Designing a minibinder against a Pinirhizobacter phosphopantetheine-binding protein

The site on this Pinirhizobacter phosphopantetheine-binding protein mixed hydrophobic side chains with hydroxyls, amides and carboxylates, spread over helices and loops. Covering nonpolar surface is generally favorable, but polar groups that lose their water need new partners. A binder had to meet both demands at once.

Target sequence: MNSKIELSPAEDAALATVVSLLSDLTADYDISIPHDPYVELQGSLGLDSIDVTQLSSDLQSHYGPTVNLAEYCSRLDLDAIYHLSLGDIARYVTSVHSPGAS

Starting minibinder, 91 residues: SNELREKLRAIVVEAFAEVLEFAKRQAERKASPEARREEIKAILPSGPLVAAERVLRWLKETGQPLNIELIKEIIDEAAEEAEKRVEKLIN

This is the structural model for those sequences.
């Protein structure tokens, strides 16, 4: 649980993509995915690890092979995985996808 | 204890089996062998994620203490076995 999340414009754009993909995969759950970097996948939205696995697959399809959320999560402490927020994901994606301008 | 270790191992093994099944289903939707291999390799890191979630749930439900080193040992062992199975599937 992060005490403060400040996103750059690039990270905010990545958050929008995360929200869009997550909304698609949860369409049958009748829930709304907010554009809110503090929202946690498991802690706030109640998503299980299979849902997160699907999100990881969708992110890689969108961004290419350098983005692998599941691999990123495999390096985290158990506690950090439970508290993983949409903002954390957006920052991760931005950090590995755009080392250059594009 | 042996009994706790065996129970945790069973949970972890089942979690990796479920992730591998998921990976196989997703890969079947890809048009080329290369895309199928990439899909399976991309999903496999979810094994530790799913396993950890289930172990934590079980420990909480049964009041067992959190033993991070034991959990990591068991998950790492299962991940190594899963990698071997995946290499056989994609090669």
């Amino acid at each position: 649980m992060n005490s403060k999340i400040e996103l750059s414009p690039a990270e905010d754009a990545a958050l929008a993509t995360v929200v869009s993909l997550l909304s698609d995969l949860t369409a049958d759950y009748d829930i709304s995915i907010p554009h809110d970097p503090y929202v946690e996948l498991q802690g706030s939205l109640g998503l299980d690890s299979i849902d997160v696995t699907q999100l990881s697959s969708d992110l890689q399809s969108h961004y290419g092979p350098t983005v692998n959320l599941a691999e990123y999560c495999s390096r985290l402490d158990l506690d950090a995985i439970y508290h993983l927020s949409l903002g954390d994901i957006a920052r991760y994606v931005t950090s590995v996808h755009s080392p250059g301008a594009s | 204890s042996n009994e706790l270790r065996e129970k945790l191992r069973a949970i972890v093994v089942e979690a990796f089996a479920e992730v591998l099944e998921f990976a196989k289903r997703q890969a079947e939707r890809k048009a080329s062998p290369e895309a199928r291999r990439e899909e399976i390799k991309a999903i496999l890191p979810s094994g530790p994620l799913v396993a950890a979630e289930r172990v934590l749930r079980w420990l909480k439900e049964t009041g067992q203490p959190l033993n991070i080193e034991l959990i990591k040992e068991i998950i790492d062992e299962a991940a190594e076995e899963a990698e071997k199975r995946v290499e056989k599937l994609i090669n």

All structures and binding effects here were predicted by a model, so experiments might show something different. Each variant was compared with the reference, the best design up to that point. Residues belong to the binder unless marked as the target's.

1. Swapping Glu18 to Arg and Ala42 to Val gave a poorer predicted binder. Glu18, on helix 1, had grazed target Ile50, and the backbone of Ala42, on helix 2, had hydrogen-bonded to target Asn68. The variant could not be placed reliably on the target, and neither swap could be blamed individually.

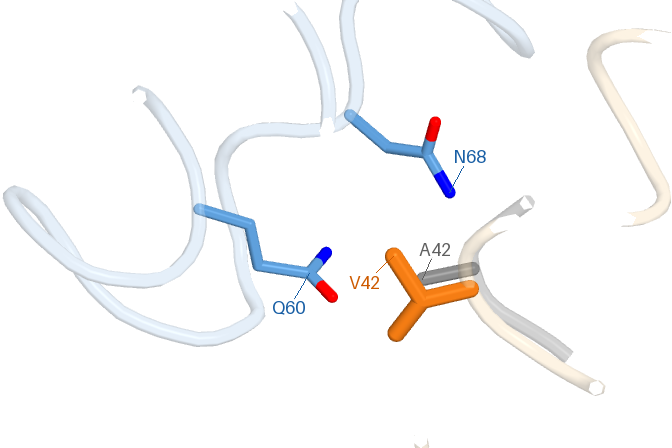
Ala42 to Val near target Gln60 and Asn68, with the old side chain gray, the new one orange and target residues blue. Dashes in these pictures mark polar contacts in a single prediction; the description keeps to bonds found in a majority of the models.

2. With Ser46 to His and Glu53 to Ser, both on helix 2, the design ranked worse. Ser46 had hydrogen-bonded to target Thr53, and Glu53 to the side chain and backbone of target Ser49. A bulky ring and a shortened side chain may have spoiled those bonds, but the new geometry was uncertain.

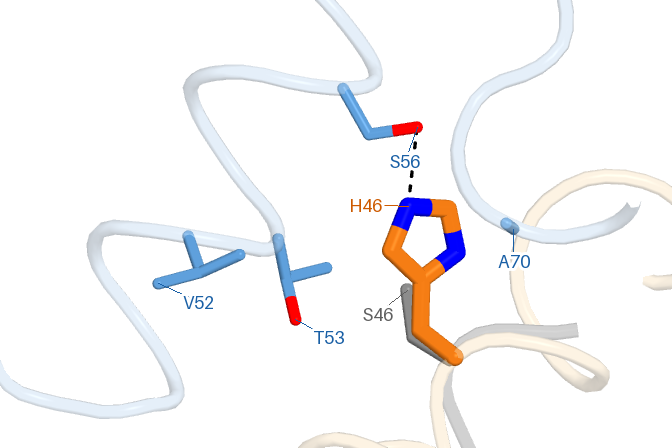
Ser46 to His beside target Val52, Thr53, Ser56 and Ala70.

3. Ser46 to Asn, alone, was predicted to bind more weakly. No dependable pose emerged. Asparagine can form hydrogen bonds but is larger than serine, so the space against target Thr53 may have suited a small residue.

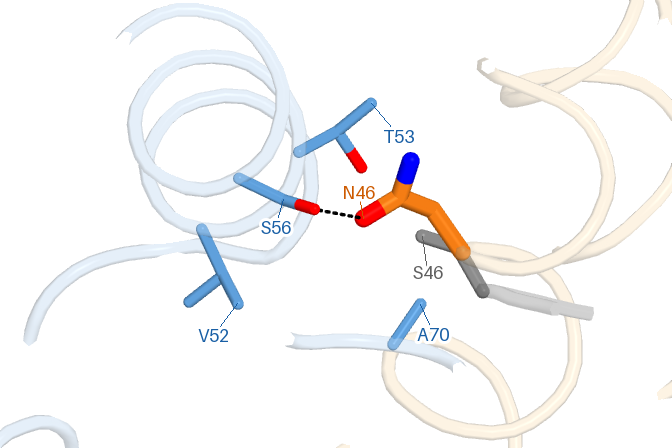
Ser46 to Asn beside target Val52, Thr53, Ser56 and Ala70.

4. Phe22 to Leu, on helix 1, ranked far better and became the reference. The ring had rested on target Thr53, whereas leucine fitted against target Ile50, Thr53 and Gln54. The binder shifted, giving up contacts with target Asn68, Ala70 and Glu71, while Gln26 gained hydrogen bonds to target Ser57 and Asp58, and Lys30 to target Ser61. The smaller, branched side chain probably let helix 1 settle more snugly.

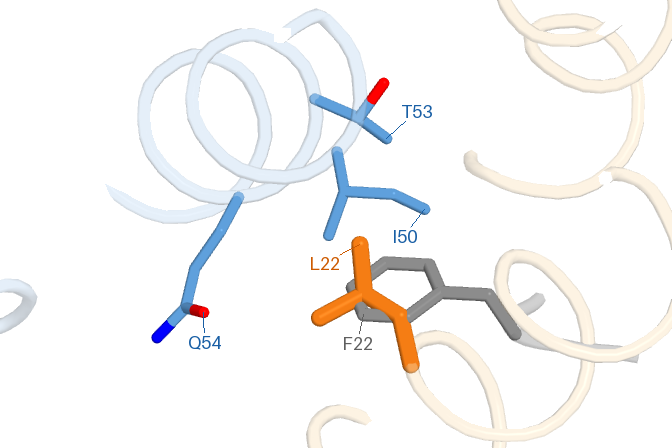
Phe22 to Leu with target Ile50, Thr53 and Gln54.

5. Glu53 to Met was computed to be strongly unfavorable. Glutamate had hydrogen-bonded to target Gln42 and Ser49, a role that methionine's thioether fills poorly. The variant had no trustworthy pose, suggesting that this reference relied on those bonds.

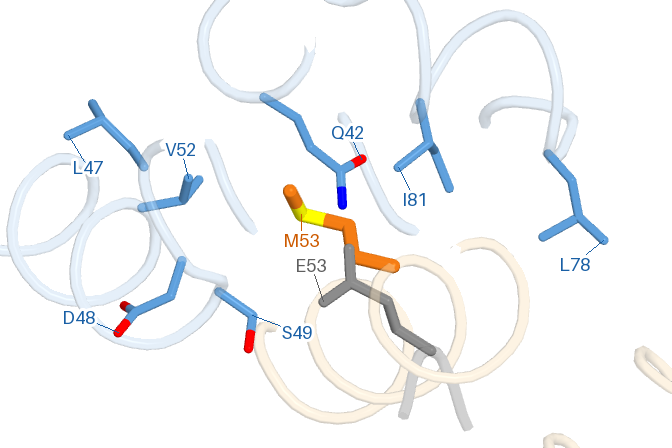
Glu53 to Met among target residues including Gln42, Ser49 and Val52.

6. Arg54 to Pro, within helix 2, made a far poorer predicted binder. Arginine had formed a salt bridge with target Asp48. Proline lacks both the charge and a backbone amide hydrogen, so it may also have distorted the helix, though the modelled complex was too uncertain to tell.

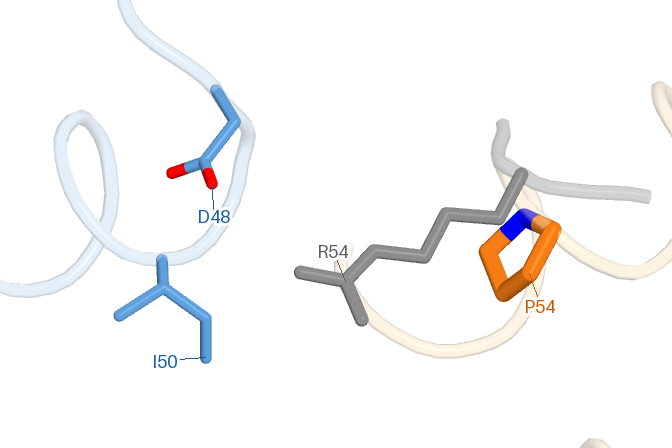
Arg54 to Pro near target Asp48 and Ile50.

7. Together, Val50 to Ala and Leu56 to Met were expected to reduce affinity sharply. On helix 2, Val50 had lain against target Ser49 and Leu56 against target Leu78. Without a reliable new pose, the contacts could not explain the loss.

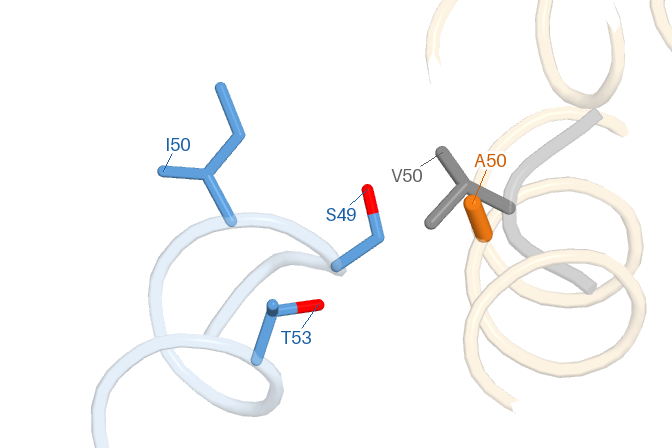
Val50 to Ala with target Ser49, Ile50 and Thr53.

8. The variant with Leu49 to Met and Leu56 to Met was predicted to bind more tightly, and both swaps were kept. Leu49, on helix 2, had touched target Ile81, while Met49 also reached target Ser49 and Val52. Met56 retained the contact with target Leu78. Flexible, unbranched side chains may have followed this surface well enough to offset the loss of Arg54's salt bridge.

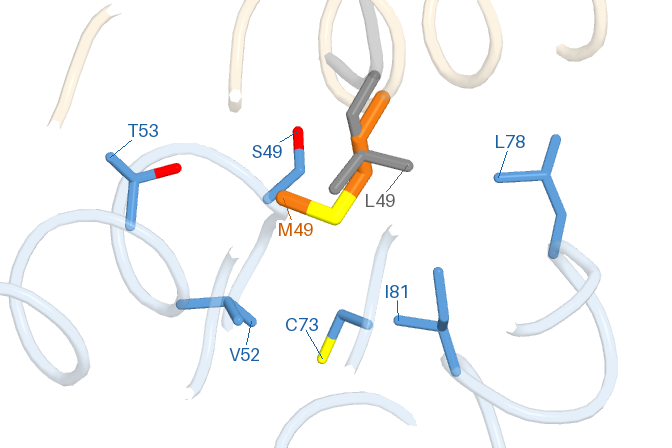
Leu49 to Met among target residues including Ser49, Val52 and Ile81.

9. Gln26 to Asn on helix 1, with Glu39 to Lys on helix 2, ranked worse. The shorter amide hydrogen-bonded to target Gln54 and Ser57 but no longer to target Asp58. Lys39 kept glutamate's bond to target Ser57 and also engaged its backbone, while Lys30 lost its bond to target Ser61. The new bonds apparently did not repay the losses.

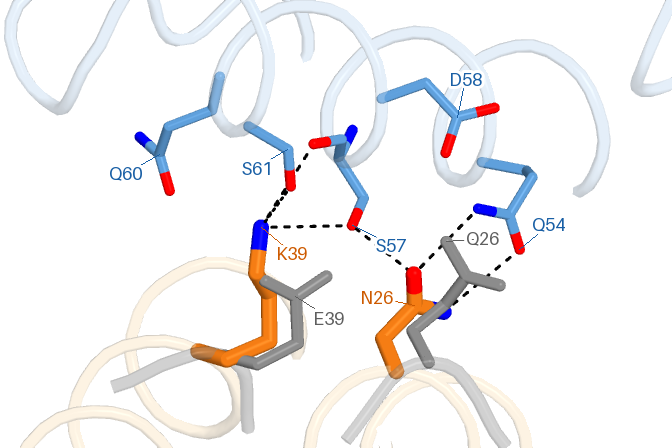
Gln26 to Asn and Glu39 to Lys near target Gln54, Ser57, Asp58 and Ser61.

10. Arg29 to Gln and Met49 to Ser produced a much poorer predicted binder. Arg29, on helix 1, had made a salt bridge with target Asp58, and Met49 had covered target Ser49, Val52 and Ile81. Neither replacement held a lasting contact. Gains elsewhere, including Arg54's restored salt bridge, seemed insufficient to replace the lost charge and nonpolar bulk.

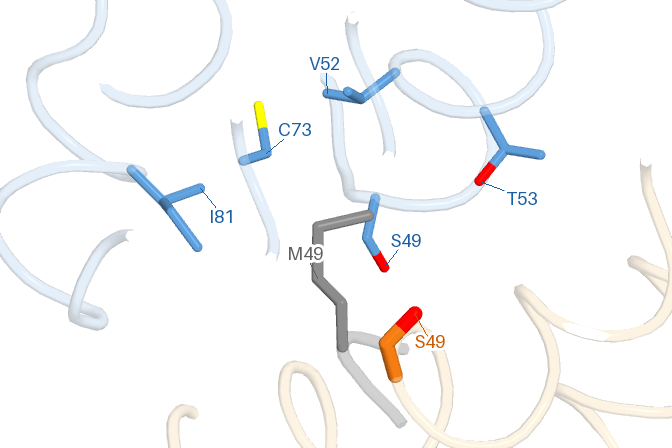
Met49 to Ser near target Ser49, Val52 and Ile81.

11. Val50 to Ala combined with Glu53 to Met was computed to be favorable, and this variant became the reference. Valine had pressed against target Ser49 and Ile50, whereas alanine only brushed target Ser49 and Thr53. Met53 traded glutamate's hydrogen bonds for packing against target Gln42, Ser49 and Val52. As the binder moved, Met49 reached target Leu69 and Ala70, and Gln26 switched its hydrogen bonding to target Gln54. Each swap had appeared in a far poorer predicted binder (variants 5 and 7). Alanine perhaps made room for methionine to seat, although Met49 and Met56 may also have mattered.

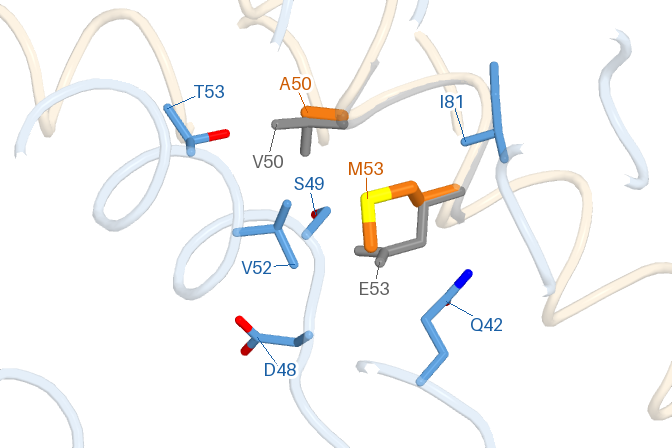
Glu53 to Met and Val50 to Ala near target Gln42, Ser49, Val52 and Thr53, with the old binder laid onto the new pose.

12. Pro45 to Glu, on helix 2, was expected to enhance affinity and was carried forward. Proline had only skimmed target Ala70, but glutamate hydrogen-bonded to target Asn68. That bond, and possibly a more regular helix, seemed to outweigh Met49's lost contact with target Ala70.

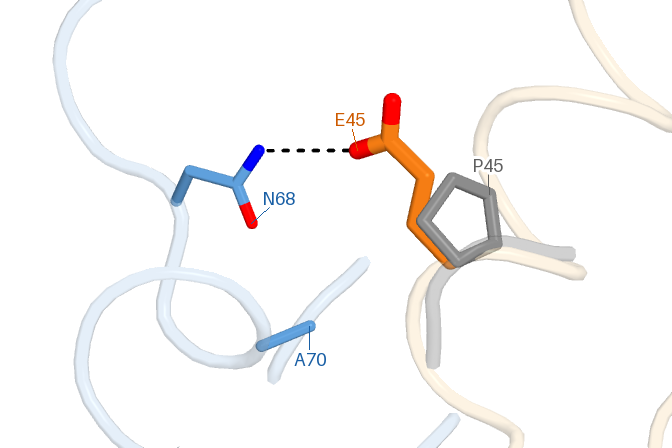
Pro45 to Glu with target Asn68 and Ala70.

13. Gln26 to Glu with Lys41 to Arg ranked about the same, so the reference stood. Position 26 went from a hydrogen bond to a faint contact with target Gln54, suggesting that the bond contributed little. Position 41, on helix 2, had no persistent target partner either way.

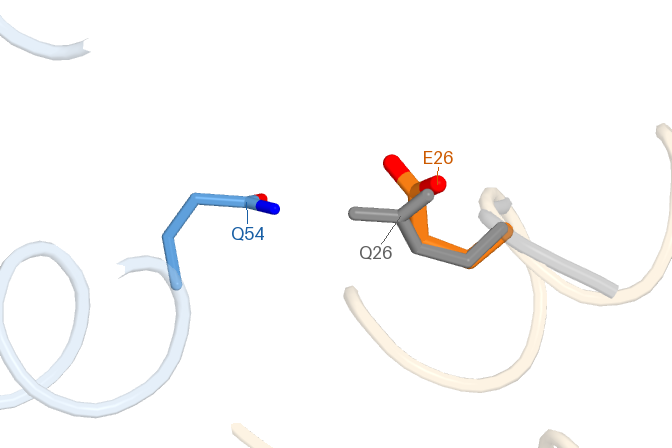
Gln26 to Glu beside target Gln54.

14. Predicted binding was essentially unchanged by Glu18 to Asp and Arg57 to Trp, and neither was kept. Both acids lay against target Ile50. On helix 2, tryptophan packed against target Gln42 and Tyr82, which arginine had only grazed, yet the added contact brought no net benefit.

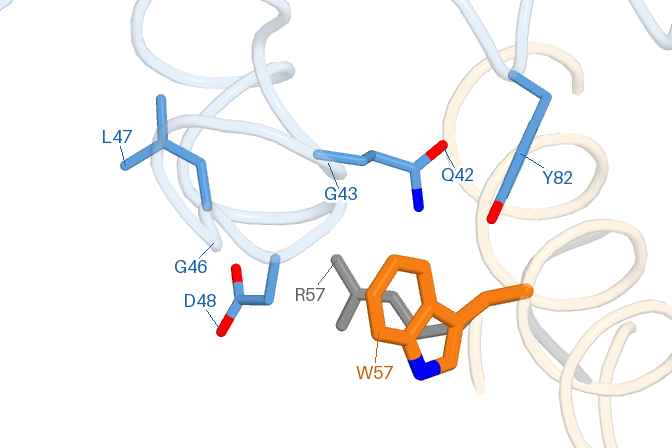
Arg57 to Trp near target Gln42, Leu47, Asp48 and Tyr82.

15. Arg54 to Asp and Ile68 to Glu gave a better predicted binder, which became the reference. Asp54 hydrogen-bonded to target Ser49, where arginine had simply rested. On helix 3, Glu68 kept isoleucine's contact with target Leu78 and hydrogen-bonded to its backbone. Leu66 also reached target Leu78, and the Met53 backbone bonded to target Gln42. These gains presumably outweighed repulsion between Glu68 and nearby target Asp77.

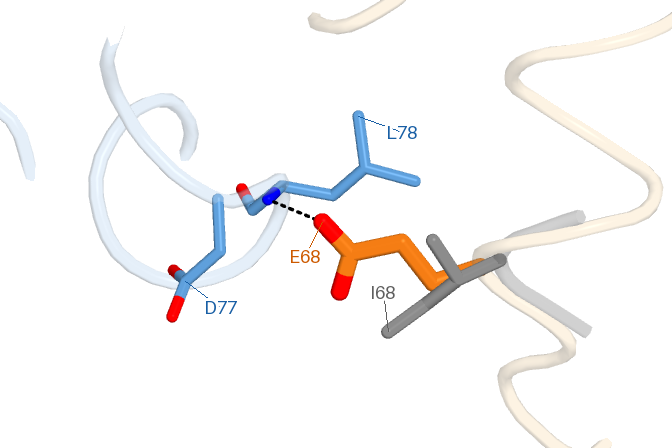
Ile68 to Glu with target Asp77 and Leu78.

16. Met49 to Tyr and Asp54 to Tyr ranked far worse. Methionine had nestled against target Val52, Leu69 and Cys73. Tyr49 lost target Leu69 but added target Thr53, Ala70 and a hydrogen bond to the backbone of target Val52. Tyr54 still bonded to target Ser49, while Arg57 lost its bond to the backbone of target Leu47. The rings may have crowded the interface, but the contacts did not explain so large a drop.

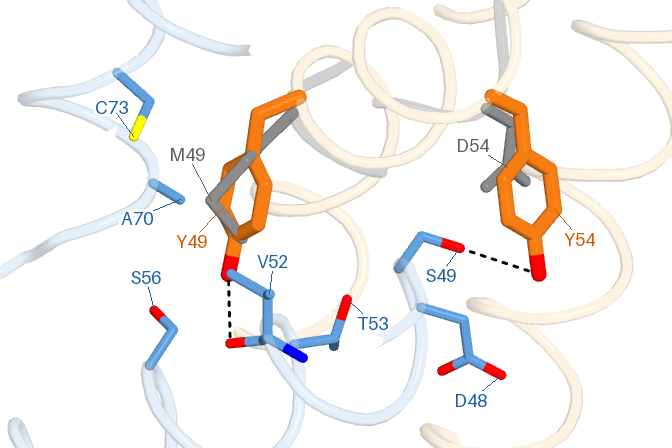
Met49 to Tyr and Asp54 to Tyr near target Ser49, Val52, Thr53, Ala70 and Cys73.

The best design was variant 15, a far better predicted binder than the start. It carried Leu22, Glu45, Met49, Ala50, Met53, Asp54, Met56 and Glu68.

Final sequence: SNELREKLRAIVVEAFAEVLELAKRQAERKASPEARREEIKAILESGPMAAAMDVMRWLKETGQPLNEELIKEIIDEAAEEAEKRVEKLIN

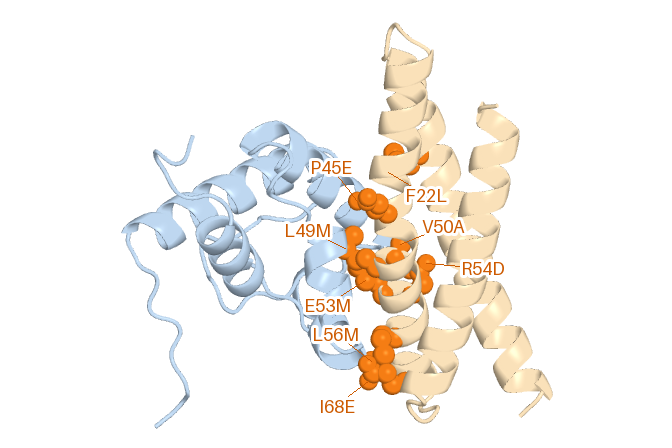
The final complex, with the target pale blue, the binder pale orange and side chains that differ from the start as orange spheres.

The predictions favored a flexible, nonpolar face on helix 2: Met49 against target Val52, Leu69 and Cys73, Met53 against target Gln42, Ser49 and Val52, and Met56 against target Leu78 and Tyr82. These arrived in paired swaps, so their individual contributions remained unresolved. Single swaps supported leucine over phenylalanine at 22 and serine over asparagine at 46, both facing target Thr53, and glutamate at 45 facing target Asn68. The favored design also placed hydrogen-bonding acids at 54 and 68, and paired Lys60 with target Asp79.

The predictions disfavored proline at 54, and variants with serine at 49 or tyrosines at both 49 and 54. Ala50 and Met53 were favored only together, in a design that already held Met49 and Met56.